Antibody changes against a Streptomyces LysR family substrate-binding domain

The surface covered by the antibody Fv was mostly loop, with stretches of strand and a little helix, and it mixed acidic side chains and arginines with hydrophobic patches. It belonged to a LysR family substrate-binding domain-containing protein from Streptomyces. All structures and binding outcomes here were computed rather than measured.

Target sequence: MDVAYVRRPVQEDGLELRPLYREPRVAMLPDGHRLAGKQEVSLADLDGETWLHYADPRPGDLPIRTIEEKFECVAAGTAITLVPRSVAEQYSRPDISYVPVTDAEPDQVLLAWAAGRPSPLITAFVDAAQSLG

Starting design: VH: EVKLVESGPELKKPGETVKISCKASGFKLTNFKMNWVKQAPGKGLKWMGWIDGGTGETTYADDFKGRFAFSLETSASTAYLQINNLKNEDTATYFCARDMPFGHSFAYWGQGTTLTVSS VL: DIVMTQAPATLSVTPGDRVSLSCRASQSILETVYWYQQKSHESPRLLLKYADFLDSGIPSRFSGSGSGSDFTLTINSVEPEDVGMYYCQNHDYYSATFGGGTKLEIK

The two are predicted to dock like this:
Amino acid sequence: MDVAYVRRPVQEDGLELRPLYREPRVAMLPDGHRLAGKQEVSLADLDGETWLHYADPRPGDLPIRTIEEKFECVAAGTAITLVPRSVAEQYSRPDISYVPVTDAEPDQVLLAWAAGRPSPLITAFVDAAQSLG
Amino acid sequence: EVKLVESGPELKKPGETVKISCKASGFKLTNFKMNWVKQAPGKGLKWMGWIDGGTGETTYADDFKGRFAFSLETSASTAYLQINNLKNEDTATYFCARDMPFGHSFAYWGQGTTLTVSS
Amino acid sequence: DIVMTQAPATLSVTPGDRVSLSCRASQSILETVYWYQQKSHESPRLLLKYADFLDSGIPSRFSGSGSGSDFTLTINSVEPEDVGMYYCQNHDYYSATFGGGTKLEIK
């Protein structure tokens, strides 16, 4: 197909990209974490935590595989991370807690298609998708 | 409390080398990228690149490929900017700046290191 | 590379004025625009993320807008402490570009 959903980071060479929508990020914590159960936190509240560090997702990485790796590391109690709110809403585990982060940069979802091939059909689809968003 | 403390002012001659330090406290350097930003006197901000605190991977803006090197001393929570073969146009204030998790904003900045290169 | 062009270069205002600072990208970009304030002899201070998302602790008189290639920082009612330089930045995973800056001063 000619159009795909992508999340940042993305290799932009050869692609046209259009912002579709944003969603907040939430903290993903082990269930026993000192901040588990708070209504919200700031990024400053998370300074000094051990963050899950395995480089930012590379362009082209599949979100589902990356999310599963994050779950395992956080559930083990060795690190914390941020995830899109939609991930928190879709994936529940008794050993993981989610807390909204008031000042985290949002996750941005984009539509992508091949550059240099204008198409009224693609443009109409993209415009319709943005209006729903 | 997150802090970035840079080394003090430098006065150098053309052809010399300088190494500017940025000591981090209040966070684990290995979890973040450290960015470097140049500001020549009376001029705007110019991004130089970053070093990944965890992997040591570097990225340099085009104008800063060659004579500029980023490095880390993770045991001392310190990032370094080295400038070789100094030129007069290297006269500037150099800032270190930490990114944010899953973002590209620079919310934490060092106080800046003033470098003067003159004959 | 993407060039970020800021206008005006200098903006002289009276306290209480509503002012707008322009930032234009050389091509369409994905709202990865950040705004910084730099007061004389200080480090820059982050104001806005992703074009319109206010950083924690920044007064609500600051706001951002824009998409594509045109972005705006608005100060709804300028206060004397707002004097300084304002920089926009396009920043993604691999690169960053600052605009040339707009100087805000009081008449």

Residues are numbered sequentially along each chain, not by an antibody scheme. Binder residues are marked heavy or light, and all others belong to the target. At the start, the heavy chain covered D47, W51 and L82, the light chain covered L17, P19 and R22, and both met at E105. Each variant was built on the reference, the best design up to that point.

1. The binder with heavy F102->L/Y108->T was predicted to be a hit comparable to the reference. In CDR-H3, heavy L102 still packed on L82, and its backbone hydrogen-bonded to R25, where the ring had rested. Heavy T108 lost the tyrosine's hydrogen bond to D47, which therefore seemed dispensable. The starting design remained the reference.

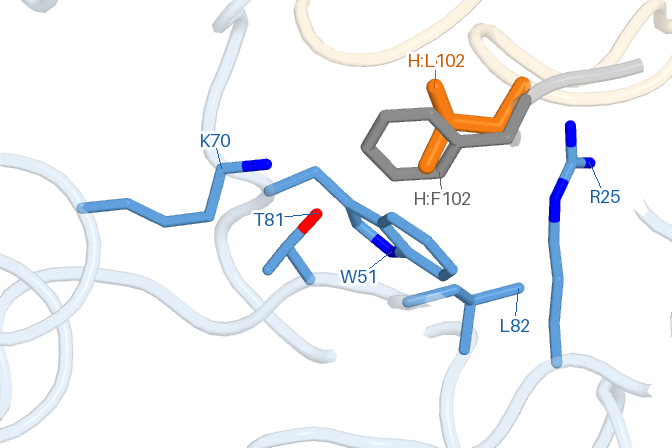
Heavy F102->L near target R25, W51 and L82, with the old side chain gray, the new one orange and target residues blue. Dashes in these pictures mark polar contacts in a single prediction; some don't hold up in repeat predictions, and the text doesn't count them.

2. With heavy F27->L/Y108->L and light F53->V/Y93->N, binding was likely to be about the same. Heavy L27 packed on D47 and light N93 grazed P9. Against that, heavy Y108's bond to D47 and heavy S105's side-chain bond to E105 disappeared, and light V53 gave up most of the ring's packing on D103 and P106. Gains and losses may have cancelled, and nothing was kept.

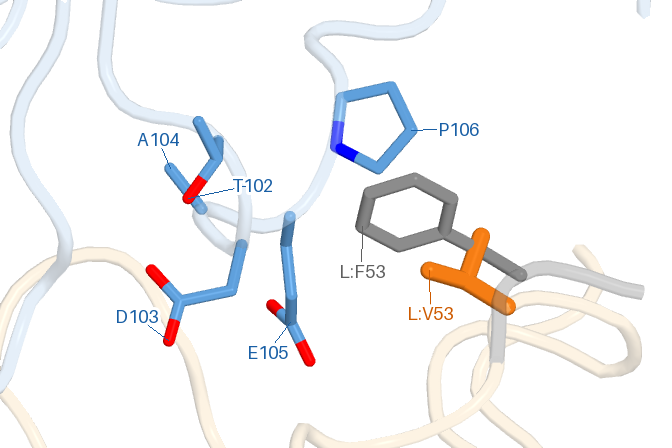
Light F53->V beside target D103, E105 and P106.

3. The model suggested that heavy M100->S and light Y50->F left affinity higher than before. Heavy S100 left L43 and lay just within reach of E105. In CDR-L2, light F50 kept the packing on P106 and Q108 and packed on R22 in place of a backbone hydrogen bond. Arginine can lie favorably against an aromatic ring, but neither change was tested alone. This variant became the reference.

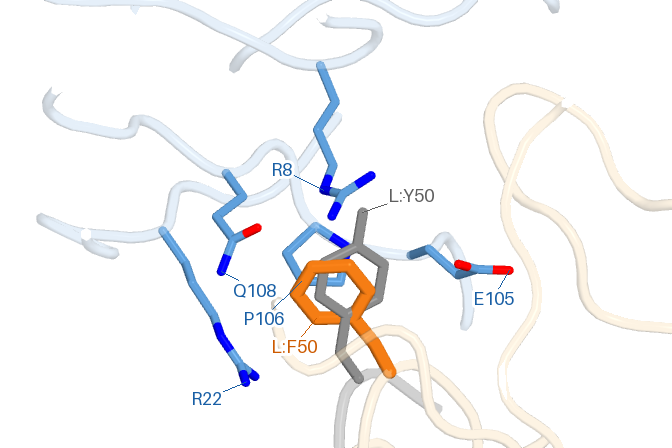
Light Y50->F among target R22, P106 and Q108.

4. Light L30->R/F50->P gave a far weaker predicted hit than the reference. In CDR-L1, light L30 had nestled among R8, L17, P19 and L110, whereas arginine held only L17. Light P50 lost the ring's packing, and the salt bridge from light E31 to R22 vanished. A charge probably suited that largely hydrophobic patch poorly, though the proline could share the blame. Both changes were dropped.

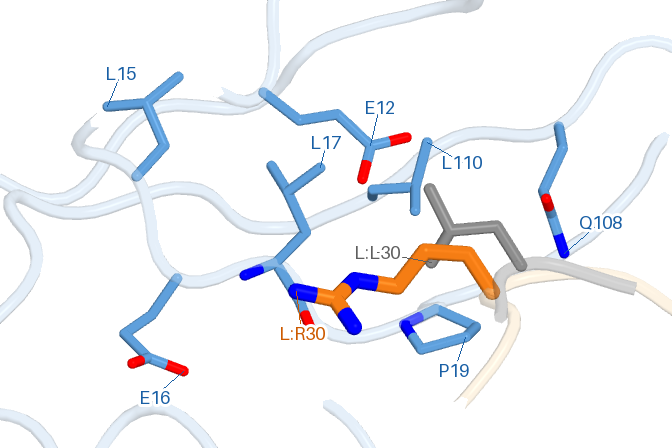
Light L30->R near target L17, P19 and L110.

5. Once heavy D99->F/Y108->V and light L30->N/D55->Q were made, binding was expected to be much poorer. Light N30 lost R8 and put a polar amide against L17, P19 and L110. Heavy V108 lost D47, and removing light D55's like charge near D103 brought no rescue. Heavy position 99 had no steady contact before or after. The whole binder shifted, making the cause hard to locate, and the reference stood.

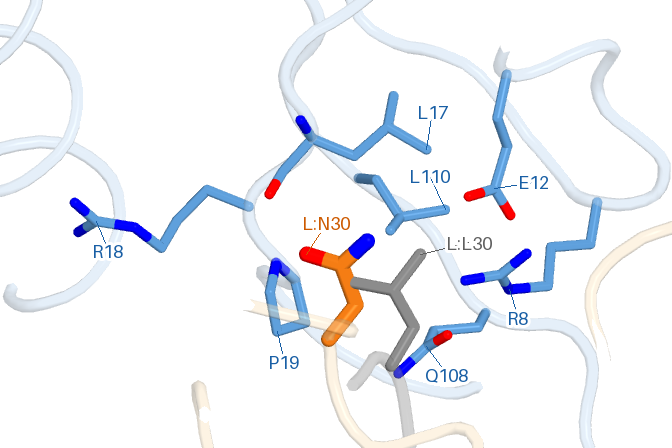
Light L30->N near target R8, L17, P19 and L110.

6. According to the model, heavy S105->I and light Y34->F left affinity far lower than before. Both original side chains had hydrogen-bonded to target E105, and neither replacement had a hydroxyl to offer. The variant could not be placed on the target with confidence, so its contacts were unknown. Depriving the carboxylate of its partners was a plausible cause, and the variant was discarded.

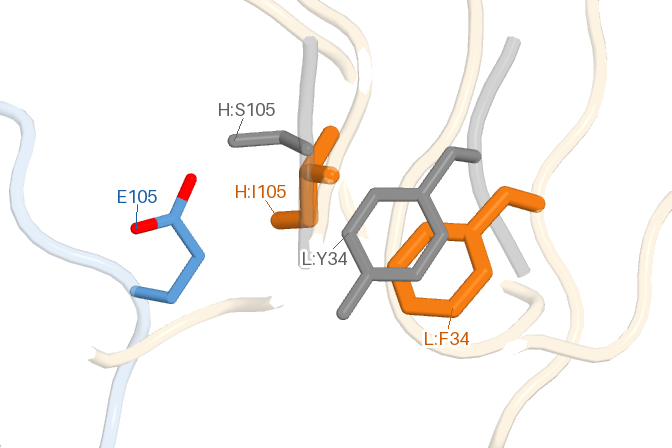
Heavy S105->I and light Y34->F around target E105.

7. The binder with heavy N31->D/D52->N was a stronger predicted hit than the reference. In CDR-H1, heavy D31 kept its packing on W51 and added a hydrogen bond to that residue's backbone. Heavy position 52 made no steady contact in either form. Elsewhere, heavy S100 gained a hydrogen bond to E105, while light Y93 left P59. The new bonds may have supplied the gain, and both changes were carried forward.

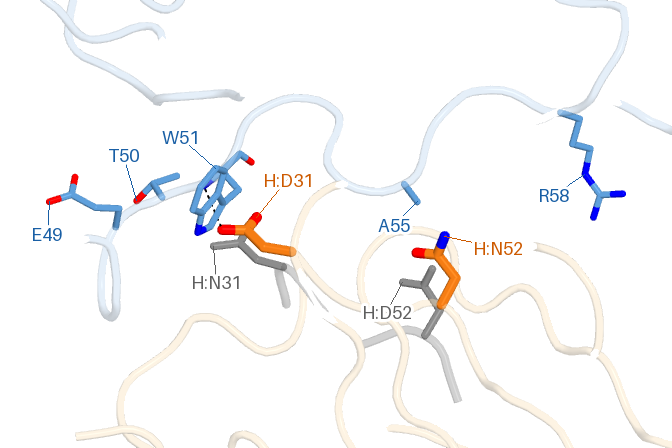
Heavy N31->D/D52->N with target T50, W51 and R58.

8. With heavy F32->Q/A107->H and light F53->M/A96->S, binding was likely to be better. Heavy Q32 packed on Y54 instead of W51, light M53 stayed on P106, and the other two positions made no steady contact. Heavy R98 regained a salt bridge to D47, although contacts elsewhere with T50, R25 and E105 were lost. The bridge may have helped, but no single change could be credited. The whole set entered the reference.

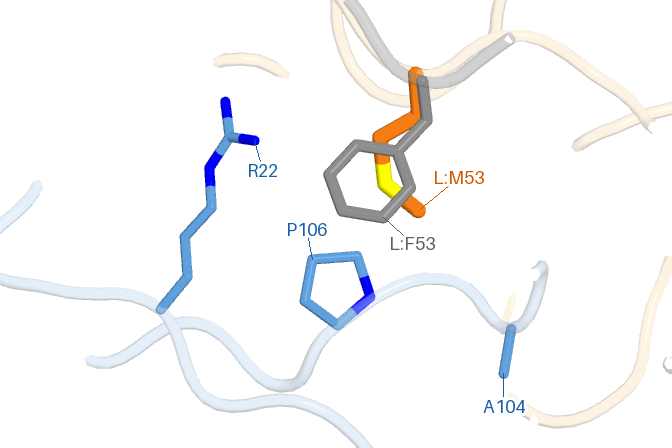
Light F53->M near target R22, A104 and P106.

9. The model put affinity lower than before for heavy S105->E and light Y93->M. The heavy-chain glutamate replaced hydrogen bonds to target E105 with a nearby negative charge, and heavy S100 lost its bond there too. In CDR-L3, light M93 moved from R58 and P59 to P9. Repulsion probably contributed to the decline, which new CDR-H3 bonds to Y54 did not offset. Neither change was kept.

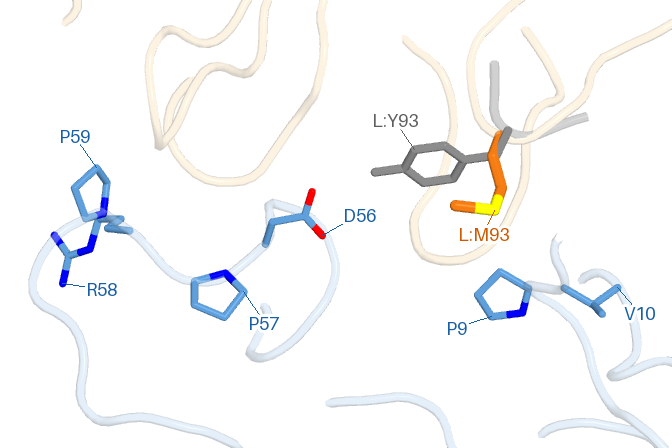
Light Y93->M with target P9, R58 and P59.

10. Heavy F102->Y/Y108->L with light F50->L/Y93->F made a weaker predicted hit than the reference. Heavy Y102 hydrogen-bonded to T81 and the L52 backbone but gave up H53 and Y54. Light L50 stopped packing on R22 and Q108, light F93 moved to P9, and heavy L108 lost D47. The new polar contacts apparently did not repay the lost packing, so the reference was retained.

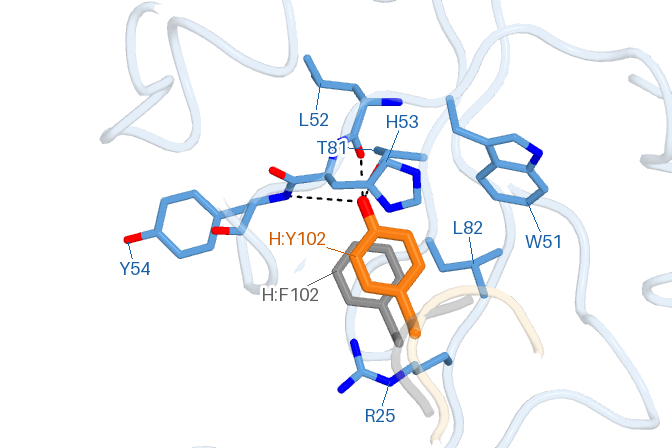
Heavy F102->Y among target R25, L52, Y54, T81 and L82.

11. After heavy F27->E/R98->K/P101->N and light Y94->R, binding was expected to be far poorer. Heavy E27 brought a like charge close to D47. Heavy K98, though still positive, reproduced neither arginine's salt bridge to D47 nor its hydrogen bond to Y54. Heavy N101 kept W51 but lost L43 and Y54, and light R94 lost P59. Both charge pairing and packing seemed to suffer, and the variant was set aside.

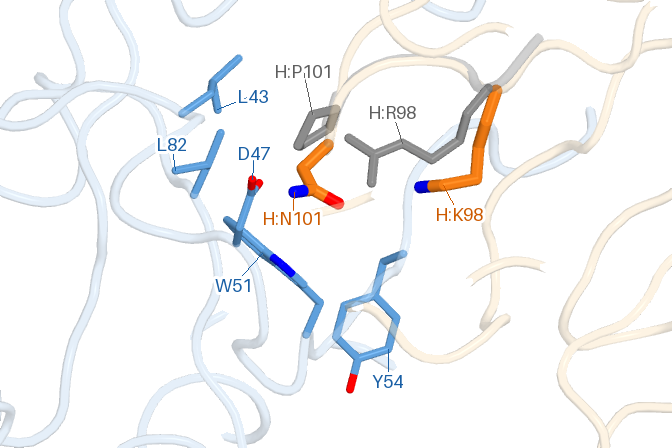
Heavy R98->K/P101->N near target L43, D47, W51 and Y54.

12. The model suggested that light F50->S/Y93->F lowered affinity. Light S50 gained a hydrogen bond to E105 but no longer packed on R22 or Q108. Light F93 spread along the loop from D56 to P59. Since that contact broadened, the missing ring at light position 50 was the likelier cause, though it was not isolated. The reference stayed.

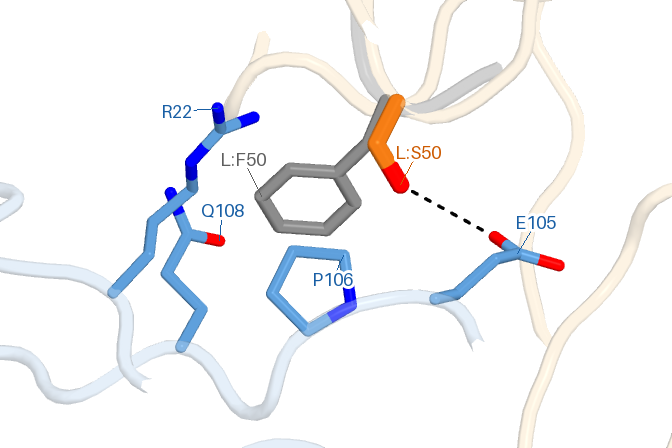
Light F50->S beside target R22, E105, P106 and Q108.

13. The binder with heavy R98->Y/P101->L and light F50->I/M53->L was predicted to be a much weaker hit. Heavy Y98 lost D47 and Y54, and heavy L101 held only W51. Light I50 packed on R22 and E105 instead of reaching P106 and Q108, while light L53 merely brushed the stretch from T102 to P106. Hydrophobicity alone seemed a poor substitute for the original shapes and charge, and none of the changes survived.

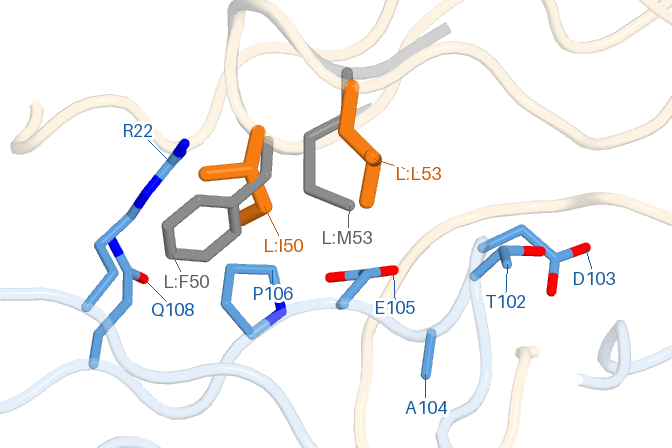
Light F50->I/M53->L near target R22 and the stretch from T102 to P106.

14. With heavy Q32->Y and light Y94->E, binding was likely to be comparable. Heavy Y32 exchanged packing on Y54 for packing and a hydrogen bond with W51. Light E94 lost P59, and heavy G26 lost its backbone bond to G48. Either these positions were tolerant or the effects balanced, and the reference did not change.

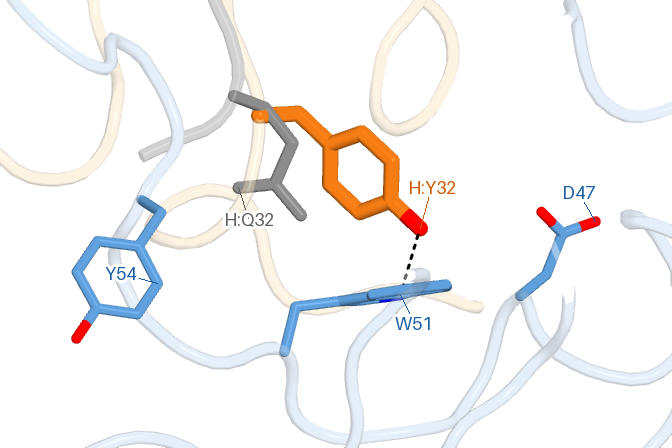
Heavy Q32->Y with target D47, W51 and Y54.

15. In the model, light Y34->I/F50->E left affinity far lower than before. Light I34 lost both the hydrogen bond and the packing with E105. Light E50 formed a salt bridge with R22 but also sat close to E105. That glutamate thus lost a donor and acquired a repelling neighbor, which probably outweighed the bridge. The pair was dropped.

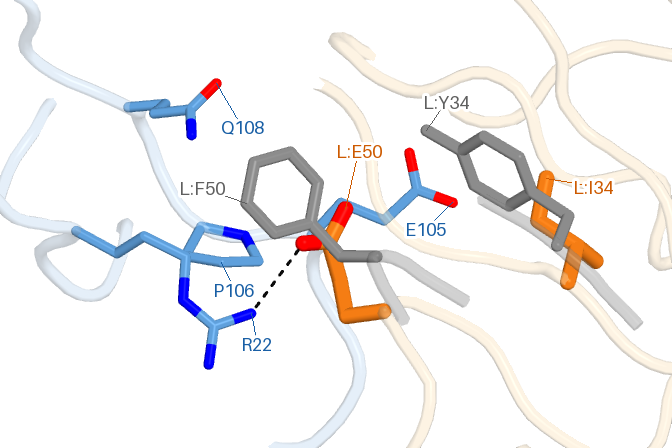
Light Y34->I/F50->E with target R22, E105 and P106.

16. Heavy S100->I with light F50->Q gave a weaker predicted hit than the reference. Heavy I100 traded the hydrogen bond to E105 for packing on it and on L43. Light Q50 hydrogen-bonded to E105 and the P106 backbone but stopped packing on R22 and Q108. The salt bridges from heavy R98 to D47 and light E31 to R22 also disappeared, perhaps adding to the cost. Neither change was retained.

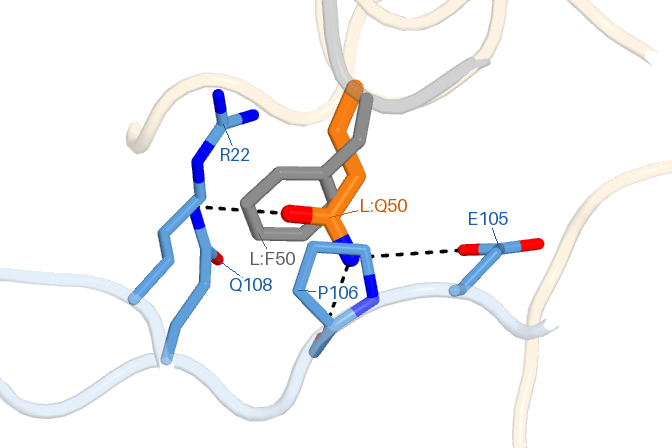
Light F50->Q near target R22, E105, P106 and Q108.

17. With light L30->F/F50->Y, binding was expected to be poorer. Light F30 touched the same residues as leucine had, and light Y50 kept its contacts while adding a hydrogen bond to Q108. The contacts did not explain the decline, although the direction agreed with variant 3, where tyrosine had given way to phenylalanine. The reference stood.

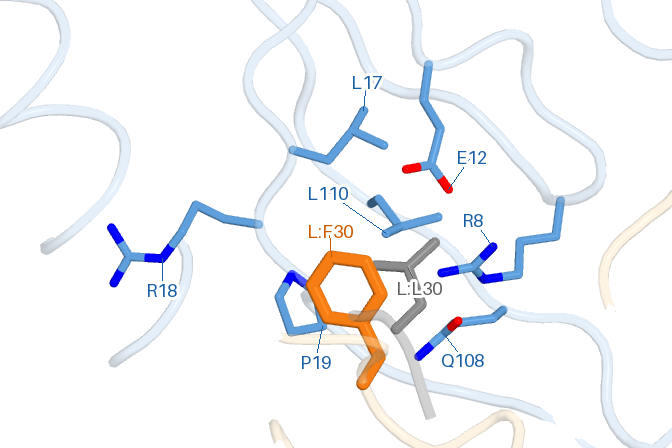
Light L30->F among target R8, L17, P19 and L110.

The best design overall was variant 8, which carried heavy N31->D/F32->Q/D52->N/M100->S/A107->H and light Y50->F/F53->M/A96->S. It was predicted to bind far better than the start, with moderate confidence in the modelled interface.

Final design: VH: EVKLVESGPELKKPGETVKISCKASGFKLTDQKMNWVKQAPGKGLKWMGWINGGTGETTYADDFKGRFAFSLETSASTAYLQINNLKNEDTATYFCARDSPFGHSFHYWGQGTTLTVSS VL: DIVMTQAPATLSVTPGDRVSLSCRASQSILETVYWYQQKSHESPRLLLKFADMLDSGIPSRFSGSGSGSDFTLTINSVEPEDVGMYYCQNHDYYSSTFGGGTKLEIK

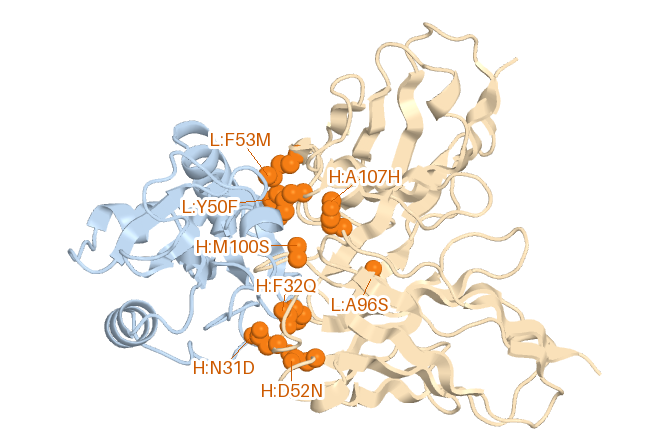
The final complex, with the target pale blue, the binder pale orange and side chains that differ from the start as orange spheres.

Because changes always came in groups, the preferences at individual positions remained inferences. The predictions favored hydroxyl donors around target E105, at heavy S100, heavy S105 and light Y34. They favored phenylalanine at light 50 against R22, P106 and Q108, with the acidic light E31 and light D52 pairing with R22, and leucine at light 30 on the L17, P19 and L110 patch. In CDR-H3 they favored arginine at heavy 98 for D47, proline at heavy 101 against L43, W51 and Y54, and a hydrophobic side chain at heavy 102 on L82. Heavy 32, heavy 108 and light 94 appeared more forgiving. The predictions argued against new acids beside E105 or D47, polar or bulkier residues at light 30, and trading well-fitted packing for extra hydrogen bonds.